# Single swaps in a minibinder against a DUF4242 domain-containing protein

The binder covers a patch of β-strands rich in aromatic and aliphatic side chains, together with the C-terminal stretch of its target, a DUF4242 domain-containing protein from Acidobacteriota. All structures and changes in binding described here are predictions, and none has been measured.

Target sequence: MTTIDSAPAVPAPKTGLKRYMVVRTFPPGALAGLDATAKKNVNTRNSSQGVSWVYSYANADKTKTFCIYEGPSEQAIRDAASANKIPIDYIVEIPVVLTSR

Starting design, a 73-residue minibinder: QNSAVYFEDKDGKRIALLEFDEKGDFNLILADKKKSKAIAKYFKAKKYNMSRDEIIEEVKKKGGFEKVEDLSQ

Folding the sequences together gives this model.
């Protein structure tokens, strides 16, 4: 039987880490200043909490983001957001990603 | 370049994210763990022989979502 794990399309998190989906809502234009320098600072602050920002999607008007994170706990993700002074609408652990592969 | 679609229930409390690669294979990410198991079981049984629109509609139906919106990376 071909299972989700027999030919993984999405790598599992590193040992001791979990995957989280973080949803955020922003006013129009709020993300315009997120340049390479700002992203680097976010990544540095995340790293101090053991948190990795893996990738993100946004809606067309960039008022809602869907960010995939890896970290040791939900609290670590919340601490990283506090350090970066950015909001969270939802944070949920996503231990399994269904893949068609 | 991957594309994605997000799903939202009528109250905006539950969401899902469906990612497609360039070959049309997909990853489904659900905030609701209970729903994710049911949907995974369904798609495994179907062998993923469905079009993009069929996959989106089935996720919407099985997940109880009402809003569907395209996303970009």
């Amino acid at each position: 039987m071909t299972t989700i794990d027999s030919a993984p399309a999405v790598p599992a998190p590193k040992t001791g880490l979990k995957r989280y989906m973080v949803v955020r809502t922003f006013p129009p234009g709020a993300l315009a200043g997120l340049d390479a320098t700002a992203k680097k600072n976010v990544n540095t602050r995340n790293s101090s909490q053991g948190v990795s920002w893996v990738y993100s999607y946004a809606n067309a008007d960039k008022t809602k983001t869907f960010c995939i994170y890896e970290g040791p706990s939900e609290q670590a993700i919340r601490d990283a957001a506090s350090a970066n002074k950015i909001p969270i609408d939802y944070i949920v652990e996503i231990p399994v990603v269904l893949t068609s592969r | 370049q991957n594309s994605a679609v997000y799903f939202e229930d009528k109250d905006g409390k539950r969401i899902a994210l469906l990612e497609f690669d360039e070959k049309g294979d997909f990853n489904l990410i659900l905030a609701d763990k209970k729903k994710s198991k049911a949907i995974a079981k369904y798609f495994k049984a179907k062998k993923y022989n469905m079009s993009r629109d069929e996959i989106i509609e089935e996720v919407k139906k099985k997940g109880g979502f009402e809003k569907v919106e395209d996303l970009s990376q």

At the outset, the binder's first, second and fourth strands lie against target residues including Met21, Tyr55, Tyr57 and Phe66. Its third strand forms backbone hydrogen bonds with target Leu98 and Ser100. Each mutant carries one swap in the binder and is compared with the working design, the best one so far.

## Q73M

Q73M, at the binder's C-terminus, is predicted to leave binding about the same. Glutamine rests on target Tyr57, and the less polar methionine also reaches Tyr55. The wider contact brings no evident benefit, so Gln73 stays.

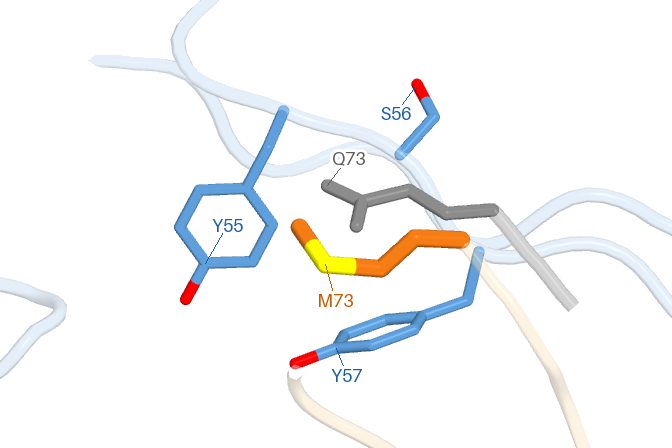
Q73M beside target Tyr55, Ser56 and Tyr57, with the old side chain gray, the new one orange and target residues blue. Dashes in these pictures mark polar contacts in a single prediction; the text follows the consensus of the predictions, so the two can differ.

## A31I

A31I, in the loop after the third strand, is predicted to destabilize the complex. Alanine sits against target Val92, but the isoleucine mutant cannot be placed reliably, leaving its contacts uncertain. A branched side chain may be too bulky here. Ala31 is retained.

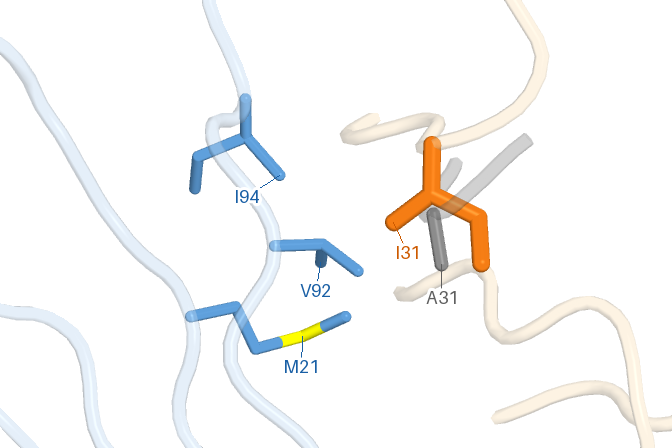
A31I with target Met21, Val92 and Ile94.

## Q73R

The predicted effect of Q73R is neutral. Like methionine, the terminal arginine touches target Tyr55 as well as Tyr57, while binder Asp25 loses its packing and salt bridge with target Arg101. This exposed end seems indifferent to which long side chain it carries, and the swap is not adopted.

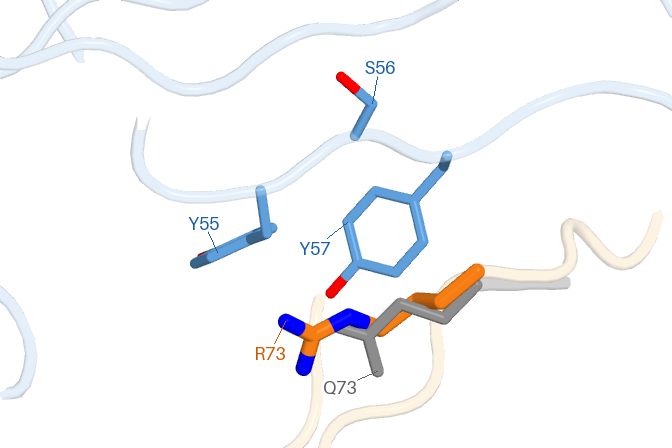
Q73R with target Tyr55, Ser56 and Tyr57.

## I15V

I15V, in the second strand, is predicted to boost binding. Isoleucine contacts target Met21 and Val23; valine, one carbon smaller, contacts Met21 and Val92, and the binder shifts position. Binder Tyr6 now touches Met21 and hydrogen-bonds to target Tyr90, while binder Leu30 pairs backbones with target Val96. The smaller side chain plausibly lets the strands settle into a better fit. This mutant becomes the working design.

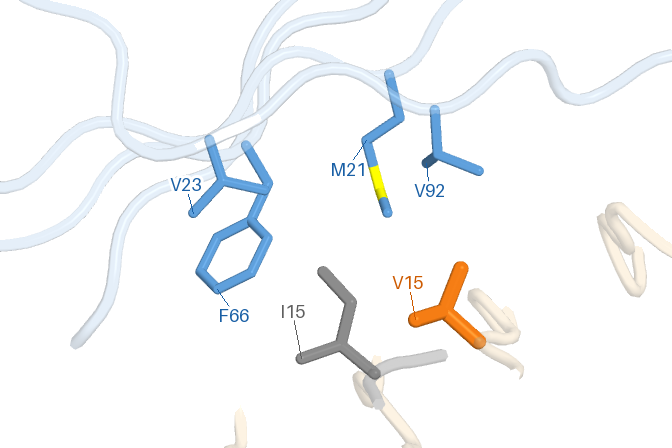
I15V with target Met21, Val23, Phe66 and Val92.

## I39F

In the first helix, I39F is predicted to stabilize the complex. Isoleucine leans on target Leu98, yet phenylalanine has no persistent contact with the target. Binder Ile29 also loses target Val97, and binder Glu69 loses target Asn59. These contacts do not explain the gain, though the ring might improve packing within the binder. Phe39 joins Val15 in the working design.

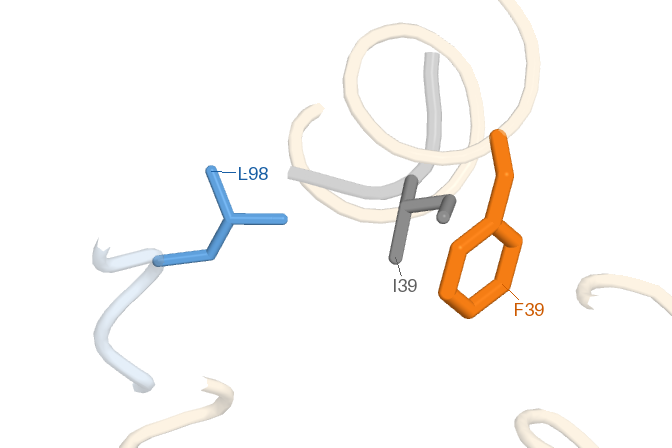
I39F with target Leu98.

## K33V

K33V, in the loop before the first helix, is predicted to diminish binding sharply. Valine touches target Pro95 and Val96 just as lysine does, and binder Ile29 regains target Val97, so the contacts offer no explanation. The loop may favor a flexible, charged residue over a hydrophobic one. Lys33 stays.

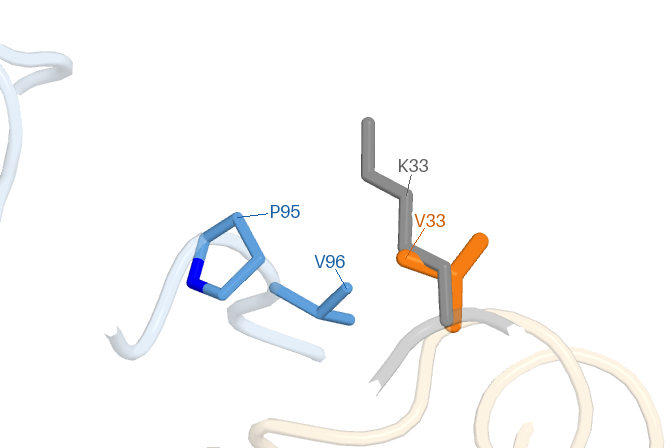
K33V with target Pro95 and Val96.

## L30E

For L30E, in the third strand, the predicted effect is strongly negative. Leucine lies against target Val96 and Leu98 and forms a backbone hydrogen bond with Val96. The mutant has no dependable modelled position, so its contacts are unknown, but a carboxylate would probably be costly to bury among these nonpolar groups. The swap is dropped.

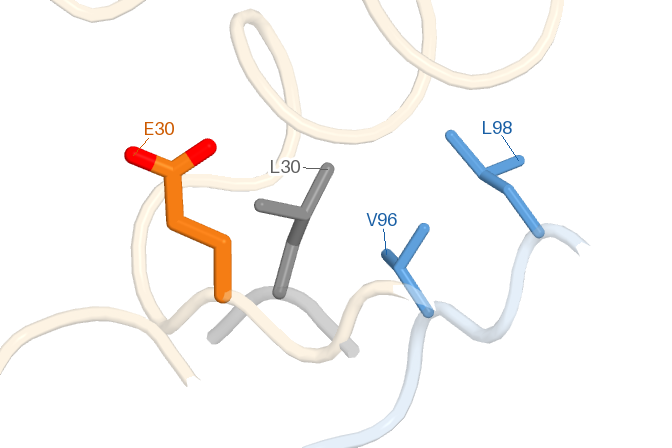
L30E, laid onto the earlier design's pose, with target Val96 and Leu98.

## L71A

L71A, in the fourth strand, makes little predicted difference to binding. Leucine contacts target Tyr57, Ala58, Asn59 and Phe66, and alanine keeps all but Asn59. Elsewhere, binder Glu69 gains a hydrogen bond to Asn59 and binder Asp25 loses one to target Ser100. Leucine's full bulk appears unnecessary, but the working design is unchanged.

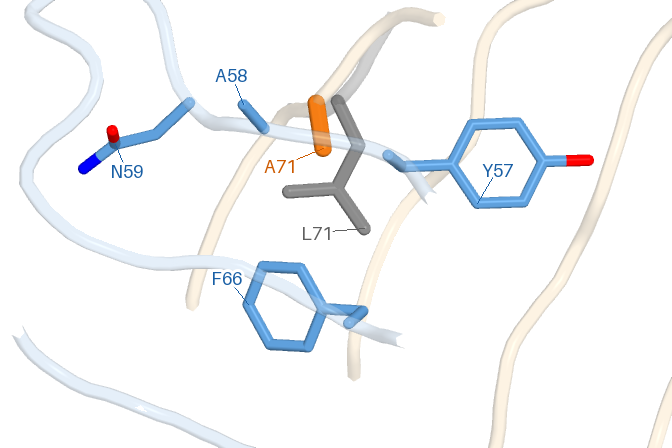
L71A with target Tyr57, Ala58, Asn59 and Phe66.

## Y6A

Binding is predicted to hold roughly steady with Y6A, in the first strand. Alanine still touches target Phe66 but gives up tyrosine's packing on Met21 and hydrogen bond to Tyr90. Binder Glu8 may compensate: it now contacts Phe66, hydrogen-bonds to Tyr90 and forms a salt bridge with target Lys64. Tyr6 remains.

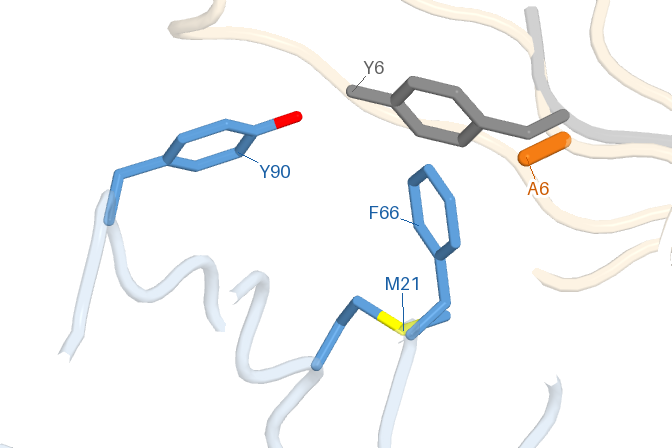
Y6A with target Met21, Phe66 and Tyr90.

## N27E

N27E, in the third strand, is predicted to destabilize the complex severely. Asparagine lies against target Val10 and Val97, whereas glutamate touches Thr99 instead, and binder Asp25 loses its hydrogen bond to target Ser100. A longer, charged side chain probably fits poorly beside the valines. Asn27 is kept.

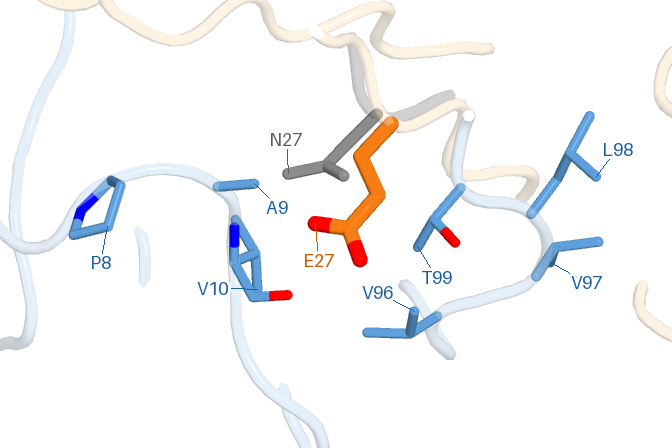
N27E with target residues including Val10, Val97 and Thr99.

## K33W

K33W has a strongly negative predicted effect. Tryptophan preserves the loop's contacts with target Pro95 and Val96, which again leave the loss unexplained. Since small and large hydrophobic replacements both fare badly, lysine's charge or flexibility may be what counts. The swap is set aside.

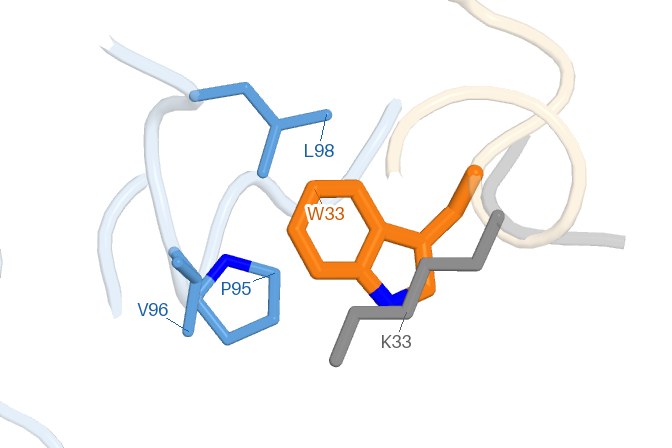
K33W with target Pro95, Val96 and Leu98, the old binder laid onto the new pose.

## L71Y

L71Y is predicted to diminish binding greatly. Tyrosine keeps leucine's partners on the fourth strand and adds target Lys64, and binder Glu69 regains target Asn59. However, binder Tyr6, Val15 and Ala40 lose their packing on target Met21, Val92 and Leu98, respectively. Given that alanine is tolerated, the ring may be too large, disturbing the fit elsewhere. Leu71 stays.

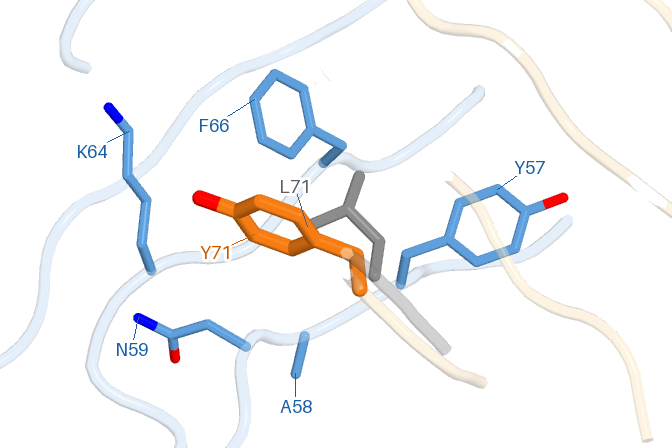
L71Y with target Tyr57, Ala58, Asn59, Lys64 and Phe66.

## K62I

The predicted effect of K62I, in the second helix, is positive. Neither lysine nor isoleucine makes lasting contact with the target. Binder Phe39 now meets target Leu98 and binder Glu69 meets target Phe66, while binder Lys33 and Ala40 lose their target packing. The benefit is presumably indirect, perhaps through the binder's own fold. Ile62 is carried into the working design.

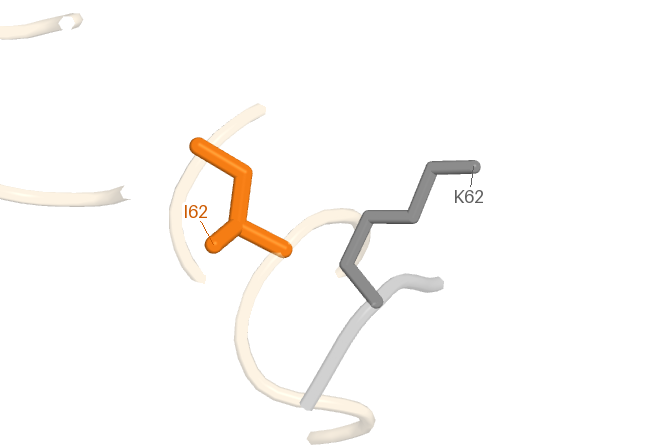
K62I, with no target residue close enough to be drawn.

## S36A

S36A, in the first helix, is predicted to diminish binding. Serine only grazes target Val96 and Leu98, whereas alanine sits against Val96. Binder Lys33 returns to target Pro95 and Val96, and binder Glu69 leaves target Phe66. The added packing evidently does not help; the hydroxyl may support the binder's local structure. Ser36 is retained.

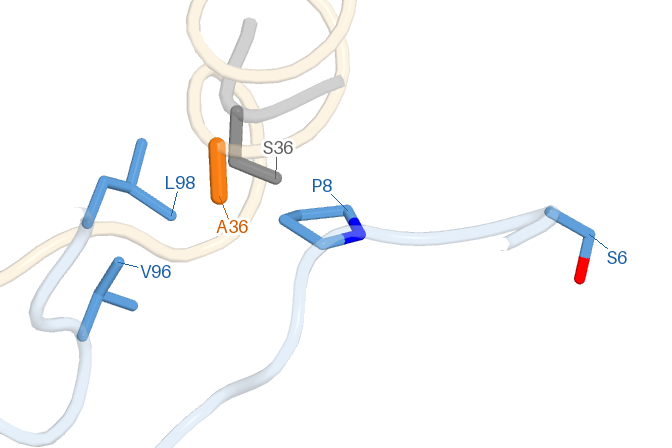
S36A with target Ser6, Pro8, Val96 and Leu98.

## I29V

A large destabilization of the complex is predicted for I29V, in the third strand. Both side chains touch target Ile94 and Val97, and binder Lys33 and Glu69 change partners as they do in S36A. Valine has one carbon fewer and may fill this hydrophobic site less snugly, even with the same neighbors. Ile29 stays.

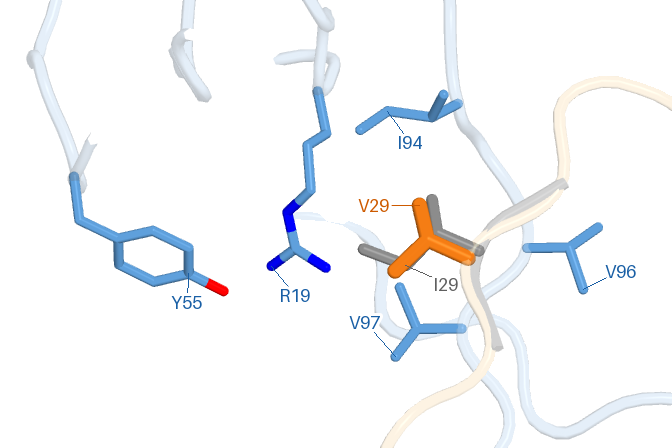
I29V with target residues including Tyr55, Ile94 and Val97.

## E19D

E19D, in the second strand, is predicted to destabilize the complex markedly. Glutamate packs against and hydrogen-bonds to both target Tyr55 and Tyr57, but aspartate reaches only Tyr57. Binder Leu17, Asn27 and Lys47 also lose contacts with target Met21, Val97 and Ser100, respectively. The charge is unchanged, so the length needed to bridge the tyrosines probably matters. The swap is discarded.

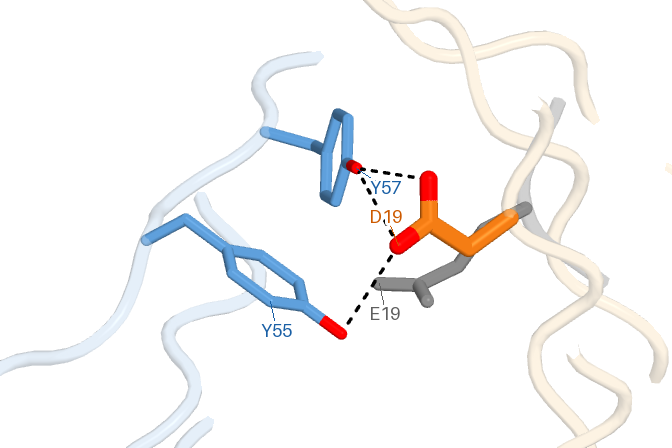
E19D with target Tyr55 and Tyr57.

## L30A

L30A is predicted to diminish binding substantially. Leucine's packing and backbone hydrogen bond with target Val96 disappear, and alanine merely brushes nearby residues. Along the same strand, binder Asn27 and Leu28 lose their packing on target Val97 and Leu98. Taken with L30E, this suggests that a sizeable hydrophobic side chain holds the paired strands together. Leu30 remains.

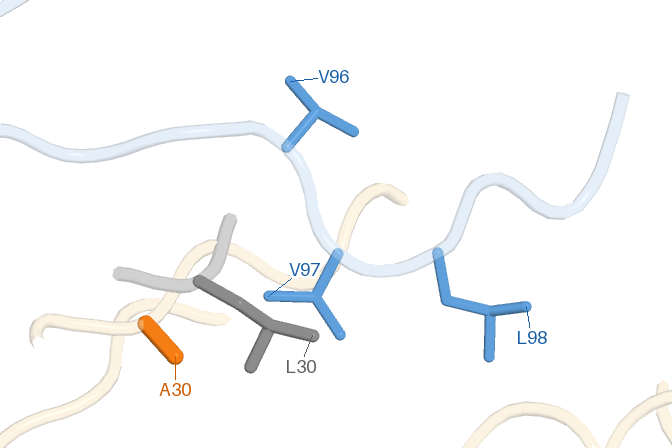
L30A with target Val96, Val97 and Leu98.

## D25N

With D25N, in the third strand, the predicted effect is heavily negative. Asparagine still touches target Arg101 but lacks aspartate's hydrogen bond to Ser100. Binder Asn27 loses target Val97, and binder Leu28 and Phe39 lose their packing on target Leu98. L71A sheds the same hydrogen bond with little consequence, so the missing negative charge near Arg101 may matter more. Asp25 is kept.

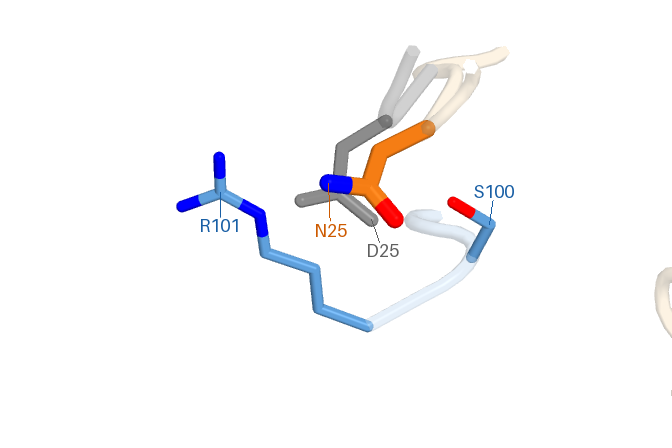
D25N with target Ser100 and Arg101.

## The final design and what the target favors

The best design combines I15V, I39F and K62I. It is predicted to bind far better than the starting design, and its interface is modelled with confidence.

Final sequence: QNSAVYFEDKDGKRVALLEFDEKGDFNLILADKKKSKAFAKYFKAKKYNMSRDEIIEEVKKIGGFEKVEDLSQ

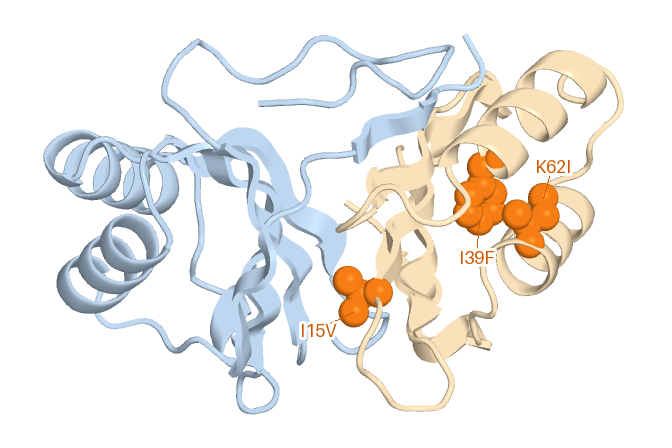
The whole final complex, with the target pale blue, the binder pale orange and side chains that differ from the start as orange spheres.

The predictions favor a binder strand whose backbone pairs with target Val96, Leu98 and Ser100, here through Leu30, Leu28 and Phe26. That strand does best with full-sized hydrophobic side chains at Ile29 and Leu30, neutral Asn27 beside target Val97, and acidic Asp25 near target Arg101. On the neighboring strand, they favor Glu19, long enough to bridge target Tyr55 and Tyr57, and compact Val15 against target Val92. Binder Phe39 and Ile62 also help, apparently in indirect ways.

Binder positions 6 and 71 tolerate alanine, and position 73 accepts methionine or arginine. The predictions argue against extra bulk at 31 or 71, negative charge at 27 or 30, shorter side chains at 19, 29 or 30, and removal of the charge at 25. They also disfavor nonpolar replacements for Lys33 and Ser36, even when these preserve or add contact with the target.